# Mutating a nanobody against a DinB-like protein

The target was a DinB-like domain-containing protein from the Terrabacteria group.

Target sequence: MNVLDVMKYGHLTLLEKLGGLPESAWEVKGVVGSWSVKDLVAHLASFEQVLVELLGSFLDPSQPTPTLELFHSRPDFNDTQVAARREMAPSDVLSEYERWHTRALELAARLPPDVFRQHGTLPWYGMDYDLEDFIVYTYYGHKREHGAQIALFKKRHAQEKTG

Starting nanobody, numbered sequentially along the chain: QVQLQESGGGLVQPGGSLRLSCAASGRSVRLYDMSWFRQAPGKEREFVAVAMGGDIGTFYADSVQGRFTVSRDDAKNTVYLQMNSLKPEDTAVYYCAIRPFTSPADEYQYWGQGTQVTVSS

Computed backbone of the complex, before any changes:
Amino acid sequence: MNVLDVMKYGHLTLLEKLGGLPESAWEVKGVVGSWSVKDLVAHLASFEQVLVELLGSFLDPSQPTPTLELFHSRPDFNDTQVAARREMAPSDVLSEYERWHTRALELAARLPPDVFRQHGTLPWYGMDYDLEDFIVYTYYGHKREHGAQIALFKKRHAQEKTG
Amino acid sequence: QVQLQESGGGLVQPGGSLRLSCAASGRSVRLYDMSWFRQAPGKEREFVAVAMGGDIGTFYADSVQGRFTVSRDDAKNTVYLQMNSLKPEDTAVYYCAIRPFTSPADEYQYWGQGTQVTVSS
Repeated sequence: MNVLDVMKYGHLTLLEKLGGLPESAWEVKGVVGSWSVKDLVAHLASFEQVLVELLGSFLDPSQPTPTLELFHSRPDFNDTQVAARREMAPSDVLSEYERWHTRALELAARLPPDVFRQHGTLPWYGMDYDLEDFIVYTYYGHKREHGAQIALFKKRHAQEKTG
Repeated sequence: QVQLQESGGGLVQPGGSLRLSCAASGRSVRLYDMSWFRQAPGKEREFVAVAMGGDIGTFYADSVQGRFTVSRDDAKNTVYLQMNSLKPEDTAVYYCAIRPFTSPADEYQYWGQGTQVTVSS
């Protein structure tokens, strides 16, 4: 499995689902729980930031990982990260997500390929799992799931406007 | 589709202990947060405890901290709630609920039917 291709495909799938959505629709709540499309993208931006810090720590263990530490220590991480971005415009949230995603790809390309398949390097994720497993589930699968939620919202929103 | 079945409720005297179980079927729940909620008559449902997906950790409502322990056995697809030093105010129907660890805190996708816990002399 090529981790870089998995990361790129997950990203492109998300962008495809965001396509054609007017900026005003990004702020409509209730896409998943109380979240809007903007909140979902803010949530994904925070996860990209976690991945950047994680990959950076594999390259240089002395690099600070403050967002990753919050991810491990806070049961409210997801909602806290969404709240931290609540005042940003949708375009600024998307830009932040894309900057973190690009940085994650750059860092992943610098890691030796065998590092992705070493078990036990993510004990908080599971001792029998590796970095590739984490990326496939938490980034590729995660983006596909939220993309599907966005697609369902687009269908409902269009029906409400015509009905 | 996931189905959740709670068990282990009952009548117990103040200071007593009970252990609740919640078995999930339909898919692996390793990467779901598995939570306990409770609802007393005439009150809103409240959070009790969560065993986070993966091996992230466990977290508790202030009212049960130090008395209750949540744990999970992912091989058995089951979450447990060990309740010690039970008080009359712990009387409620206890519900198991799960969400993917990648979701909003308020998006519990699946709920059990509940098990009654009654703490009375």

All structures, and all verdicts on whether a mutation strengthened, weakened or preserved binding, were computed rather than measured.

## CDR3 and the neighboring loops

Introducing T102R and D106S into the binder's CDR3 sharply decreased its predicted affinity. T102 had lain against target F47 and H142, its backbone hydrogen-bonded to H43 and H146, while D106 had hydrogen-bonded to target S34. The variant could not be placed reliably. Arginine may have been too long for the threonine's niche, but the mutations were not tested separately. The starting design remained the incumbent, the best design so far.

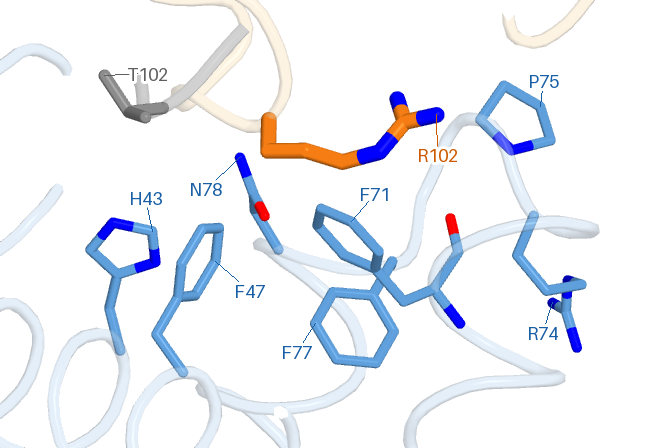
T102R laid onto the earlier pose near target H43, F47 and N78, with the old side chain gray, the new one orange and target residues blue. Only one of the repeated predictions is pictured each time, with dashes for its possible hydrogen bonds; some don't hold up in repeat predictions, and the text doesn't count them.

L31F in CDR1 with I56G in CDR2 was computed to be unfavorable. F31 met the same target residues as the leucine, Y125 and Y137, whereas G56 only grazed H72 and W124. Losing the isoleucine side chain, which had rested on target H72, was the likelier cost.

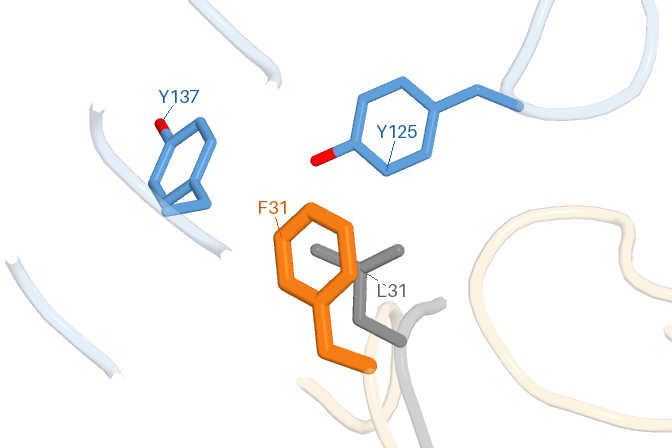
L31F beside target Y125 and Y137.

The CDR3 pair P104R and Q109F was flagged as probably much looser than the incumbent. P104 had nestled against target V32 and W35, while Q109 only brushed target E145. No dependable complex emerged. Proline both stiffens a loop and offers a compact nonpolar surface, and a flexible, charged arginine plausibly did neither.

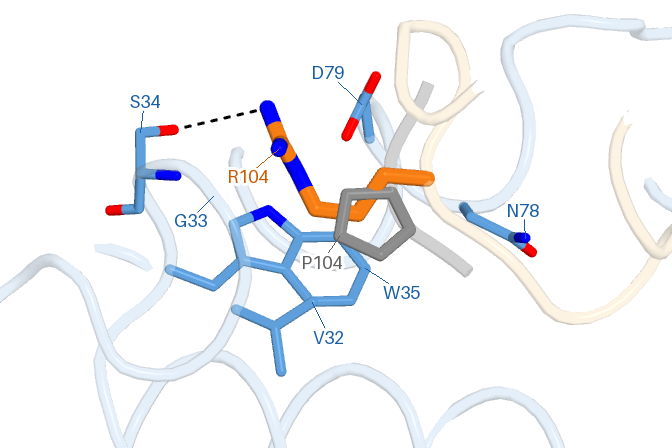
P104R near target V32, W35 and N78.

Introducing F59Q in CDR2 and T102L in CDR3 greatly lowered predicted affinity and left the binding geometry uncertain. Glutamine removed an aromatic ring from target S73 and P75. Leucine, although uncharged, is bulkier than threonine and may have crowded the space by target F47 and H142.

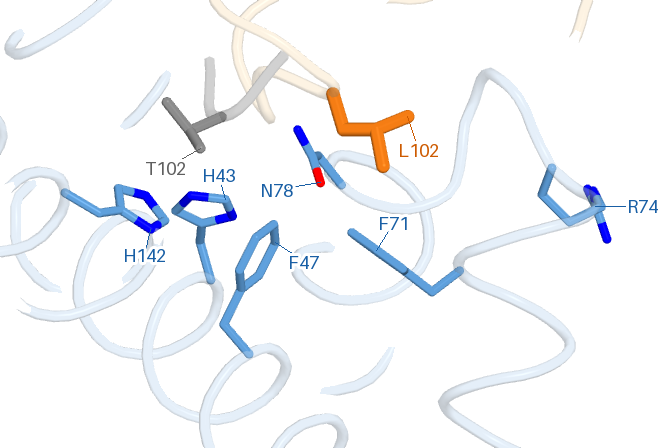
T102L laid onto the earlier pose near target H43, F47 and H142.

F101I with E107Q, both in CDR3, was strongly unfavorable in the model, which found no convincing placement. F101 had contacted target F71, Y137 and T138, a largely aromatic patch that a branched isoleucine might cover poorly. E107 had touched target V32 and hydrogen-bonded to the G33 backbone, a bond that neutral glutamine might make less well.

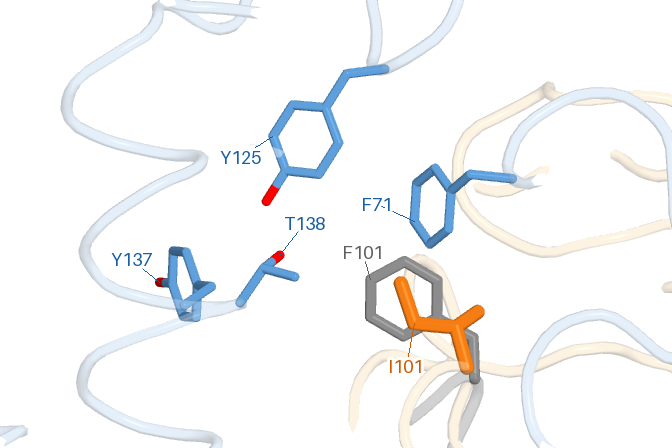
F101I among target F71, Y137 and T138.

F59S in CDR2 with A105V in CDR3 was flagged as probably looser than the incumbent. V105 kept the backbone hydrogen bond to target D79 and added contact with D76 and D79, and binder R99 gained a bond to the target P75 backbone. However, S59 scarcely reached P75, and binder D106 lost a bond to target S34 while approaching the like-charged D79. These losses apparently outweighed the gains.

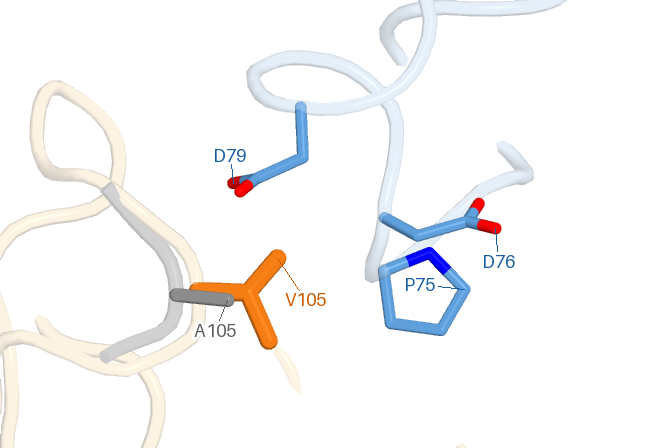
A105V beside target P75, D76 and D79.

## CDR1 and the target's tyrosines

Introducing R30N in CDR1 and D106Y in CDR3 caused a steep fall in predicted affinity, with no trustworthy model of the complex. R30 had lain along target Y129, hydrogen-bonding to it and to the Y125 backbone. Asparagine was perhaps too short to do the same, while tyrosine put a large ring where a small carboxylate had engaged target S34.

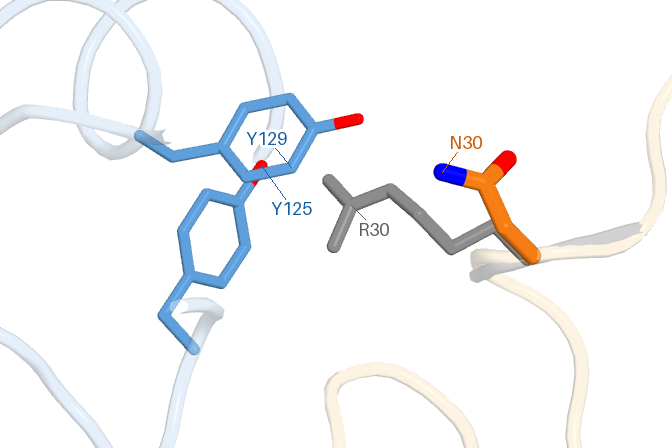
R30N laid onto the earlier pose by target Y125 and Y129.

R30M with L31W, both in CDR1, was predicted to be highly unfavorable, and the binder's position was unresolved. Methionine kept much of arginine's reach but could not donate its hydrogen bonds. Tryptophan may also have been too bulky for the leucine's place against target Y125 and Y137.

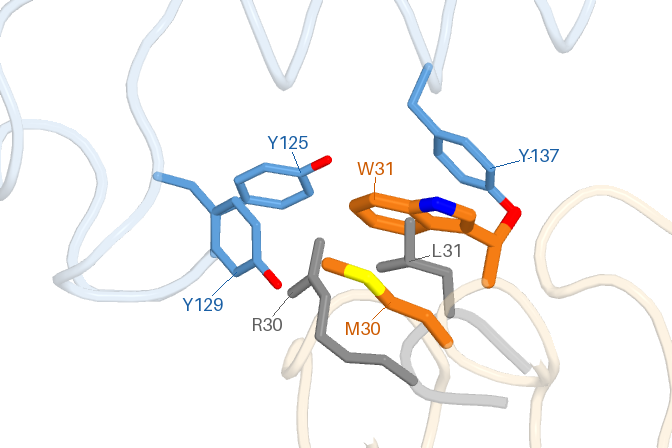
R30M and L31W near target Y125, Y129 and Y137.

## CDR3 across the target's helices and loops

P104M and D106H were flagged together as probably far weaker than the incumbent. Both altered the stretch of CDR3 facing target V32 to W35, and no reliable arrangement was found. Methionine is nonpolar, so proline's shape may have mattered more than hydrophobicity alone, although replacing the aspartate beside target S34 could equally have been responsible.

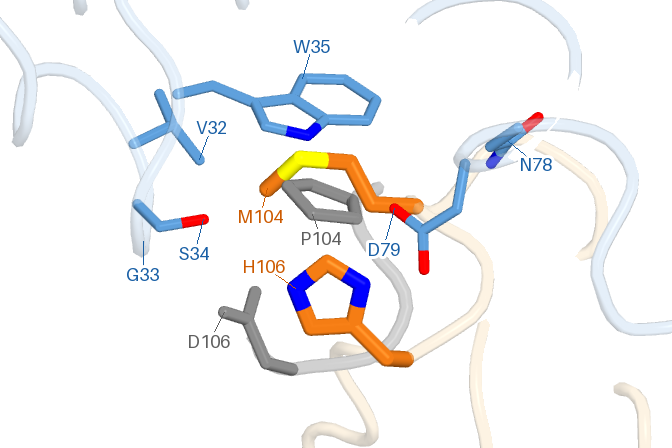
P104M and D106H near target V32, S34 and W35.

Introducing F101I and D106Q severely reduced predicted affinity and gave no credible complex. The variant gave up both the ring against target F71 and Y137 and the carboxylate at target S34. Each position had already featured in a large loss, so neither mutation could be singled out.

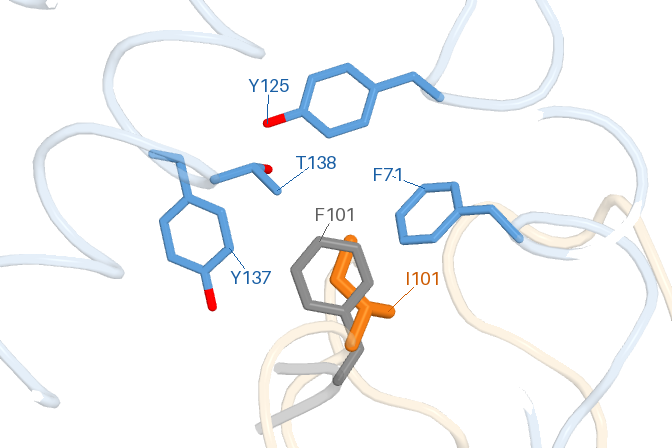
F101I near target F71, Y125, Y137 and T138.

F59N with T102H was computed to be very unfavorable, leaving the binder without a well-defined position. Asparagine offered little nonpolar surface to target P75, and histidine placed a ring in the threonine's niche near target F47 and H142. As with arginine and leucine, crowding at binder position 102 was a reasonable suspicion.

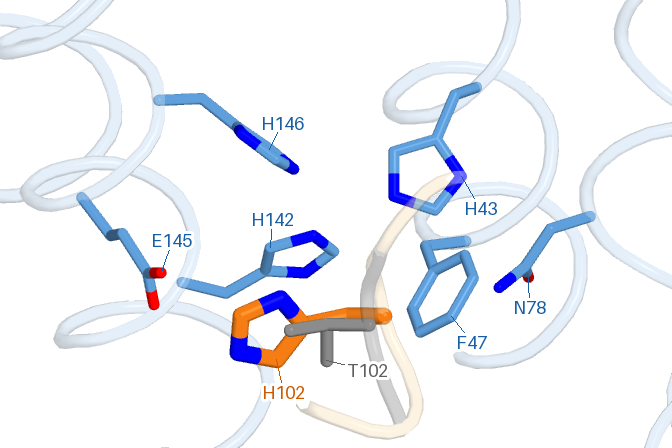
T102H among target H43, F47, H142 and H146.

## CDR2 and the surface around target F71 and W124

The CDR2 mutations G54A and F59I were flagged as probably much looser than the incumbent. G54 had only skimmed target W124 and Y125, and the variant could not be positioned with confidence. Isoleucine may have been a poor substitute for a flat ring against target S73 and P75; the earlier contacts did not show what the alanine contributed.

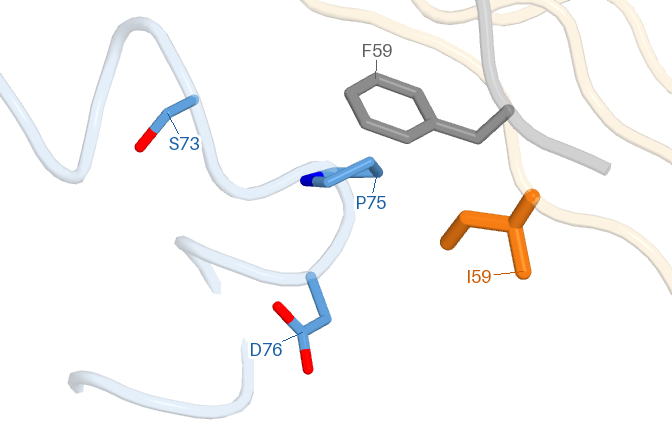
F59I beside target S73, P75 and D76.

Introducing G54H and D55I into CDR2 greatly increased predicted affinity, and this variant became the incumbent. G54 and D55 had made only glancing contact, near target W124. Now H54 lay against target F71 and T138 and hydrogen-bonded to T138, while I55 met F71, H72 and W124. Covering this aromatic surface, with a hydrophobic side chain replacing a charge, probably explained the gain, although the credit could not be divided.

The binder also shifted. Its I56 settled against target W124 with a backbone-to-backbone hydrogen bond, and its R99 bonded to the target P75 backbone. In exchange, binder L31 left target Y125, F101 left Y137, and T102 lost its backbone bond to H43.

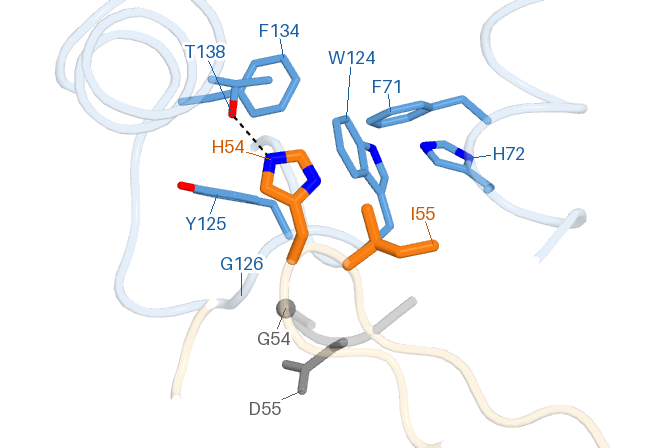
G54H and D55I near target F71, H72, W124 and T138.

H54R with F59Y had no clear effect on predicted binding, so the incumbent stayed. R54 kept contact with target F71 and traded the T138 hydrogen bond for bonds to the F71 and R74 backbones. Y59 still covered target P75, though no longer S73. Elsewhere, binder T102 regained its bond to target H43 and F101 lost contact with H142. The exchanges seemed to balance.

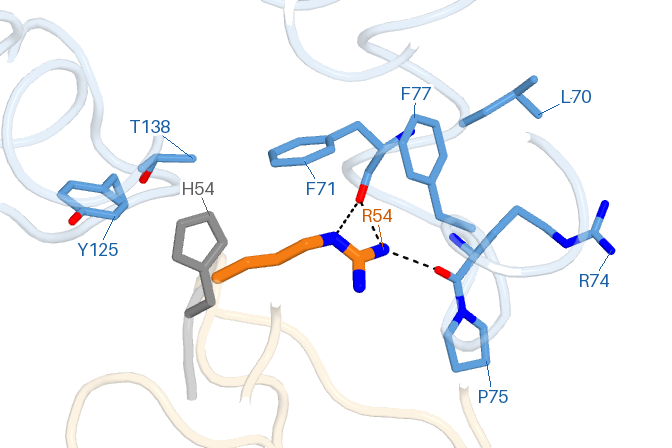
H54R near target F71, R74 and T138.

## CDR3 and its contacts from target V32 to E145

F101H and E107H were flagged as probably looser than the incumbent. In the shifted arrangement, F101 had rested against target F47, T138 and H142; the smaller, more polar histidine kept only the backbone bond to target N78. Binder H54 also lost its hold on target T138. H107 added contact with target V32 to that with G33, evidently too little to compensate.

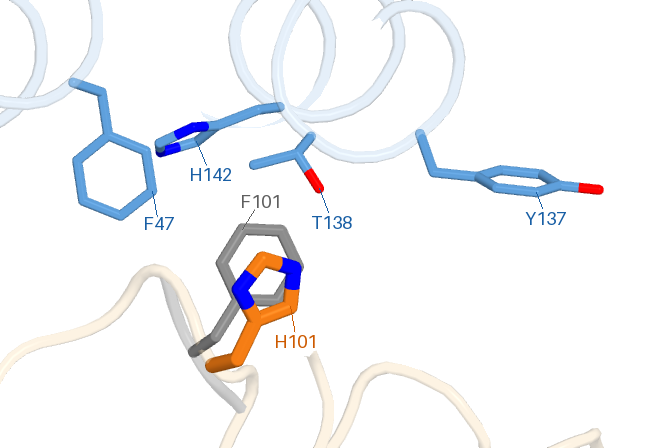
F101H near target F47, T138 and H142.

Introducing M52R in CDR2 and S103Y in CDR3 increased predicted affinity, and both were carried into a new incumbent. M52 had touched target P75, whereas R52 hydrogen-bonded to the F71 and H72 backbones, whose carbonyls suit an arginine. Y103 preserved the serine's backbone bond to target N78 and laid its ring over V32 and G33. Binder H54 lost contact with target F71, but A105 gained contact with D76, D106 a backbone bond to D79, and E107 a bond to the S34 backbone. Either mutation, or both, may have driven the gain.

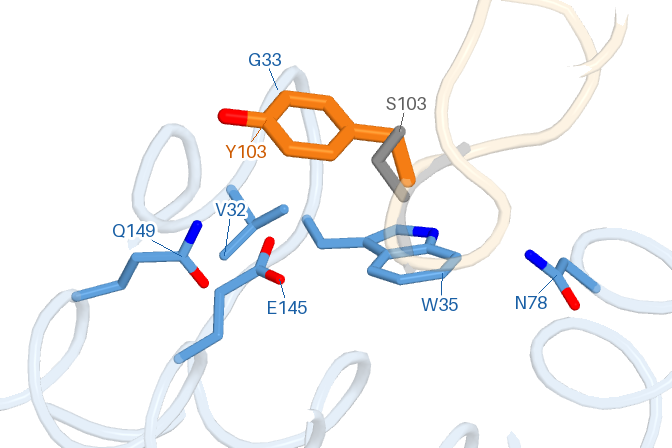
S103Y near target V32, G33 and N78.

R30Y with T102K was strongly unfavorable by prediction and yielded no dependable structure. R30 was by then only marginally in touch with target Y125 and Y129, while T102 contacted target H142 and hydrogen-bonded to E145. Lysine might have paired with that glutamate, but the result again suggested too little room for a longer side chain.

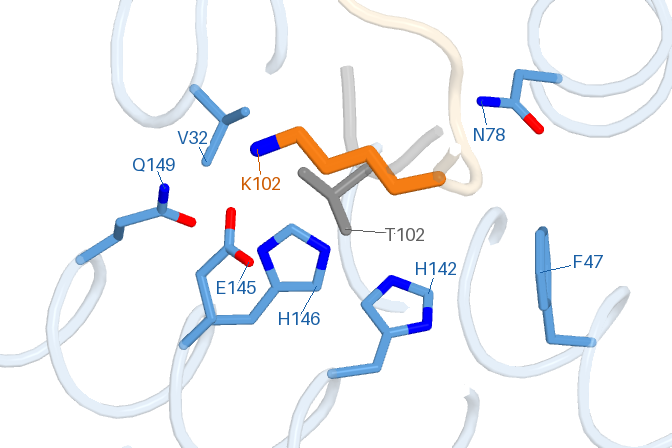
T102K laid onto the earlier pose near target H142, E145 and H146.

F101Y and Y103N were flagged as probably far looser than the incumbent. Both residues kept their backbone bonds to target N78, but Y101 retained contact with F47 while losing T138 and H142, and N103 no longer covered V32 and G33. Binder T102 also lost target E145, despite regaining its bond to H43. Preserved backbone bonds apparently could not make up for the lost side-chain packing.

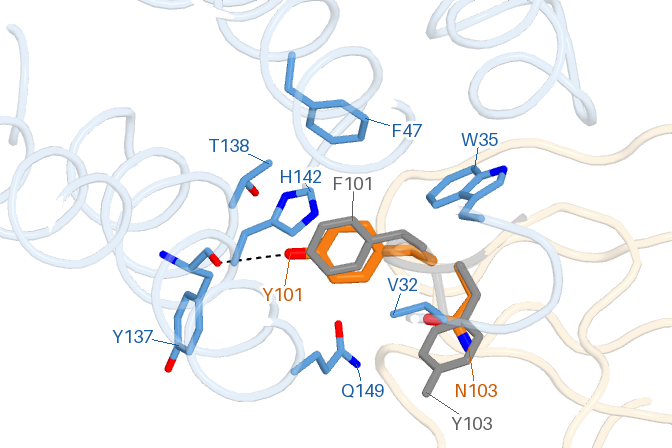
F101Y and Y103N near target V32, F47, T138 and H142.

## What the target wants from a binder

The best design carried M52R, G54H, D55I and S103Y. It had a confidently modelled interface and was predicted to bind far more tightly than the starting nanobody.

Final sequence: QVQLQESGGGLVQPGGSLRLSCAASGRSVRLYDMSWFRQAPGKEREFVAVARGHIIGTFYADSVQGRFTVSRDDAKNTVYLQMNSLKPEDTAVYYCAIRPFTYPADEYQYWGQGTQVTVSS

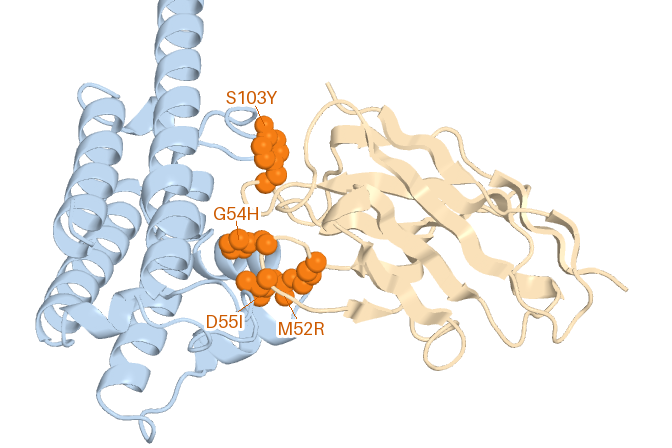
The final complex, with the target pale blue, the binder pale orange and the side chains that differ from the start as orange spheres.

In CDR2, the predictions favored covering target F71, H72 and W124 with hydrophobic side chains such as I55 and I56. They also favored hydrogen-bonding residues nearby: arginine at binder position 52, and histidine or arginine at 54. An aromatic ring at 59, phenylalanine or tyrosine, suited target P75.

In CDR3, they favored F101 against target F47, T138 and H142, a small T102 beside H142 and E145, an aromatic Y103 over V32 and G33, and P104 against W35. The loop's backbone bonded to target N78 and D79, and binder E107 to S34.

The predictions argued against enlarging T102, replacing F101 or P104, or removing the ring at 59. Variants that altered R30, L31, D106 or E107 also fared worse. Because every variant carried a pair of mutations, these preferences remained inferences about individual positions.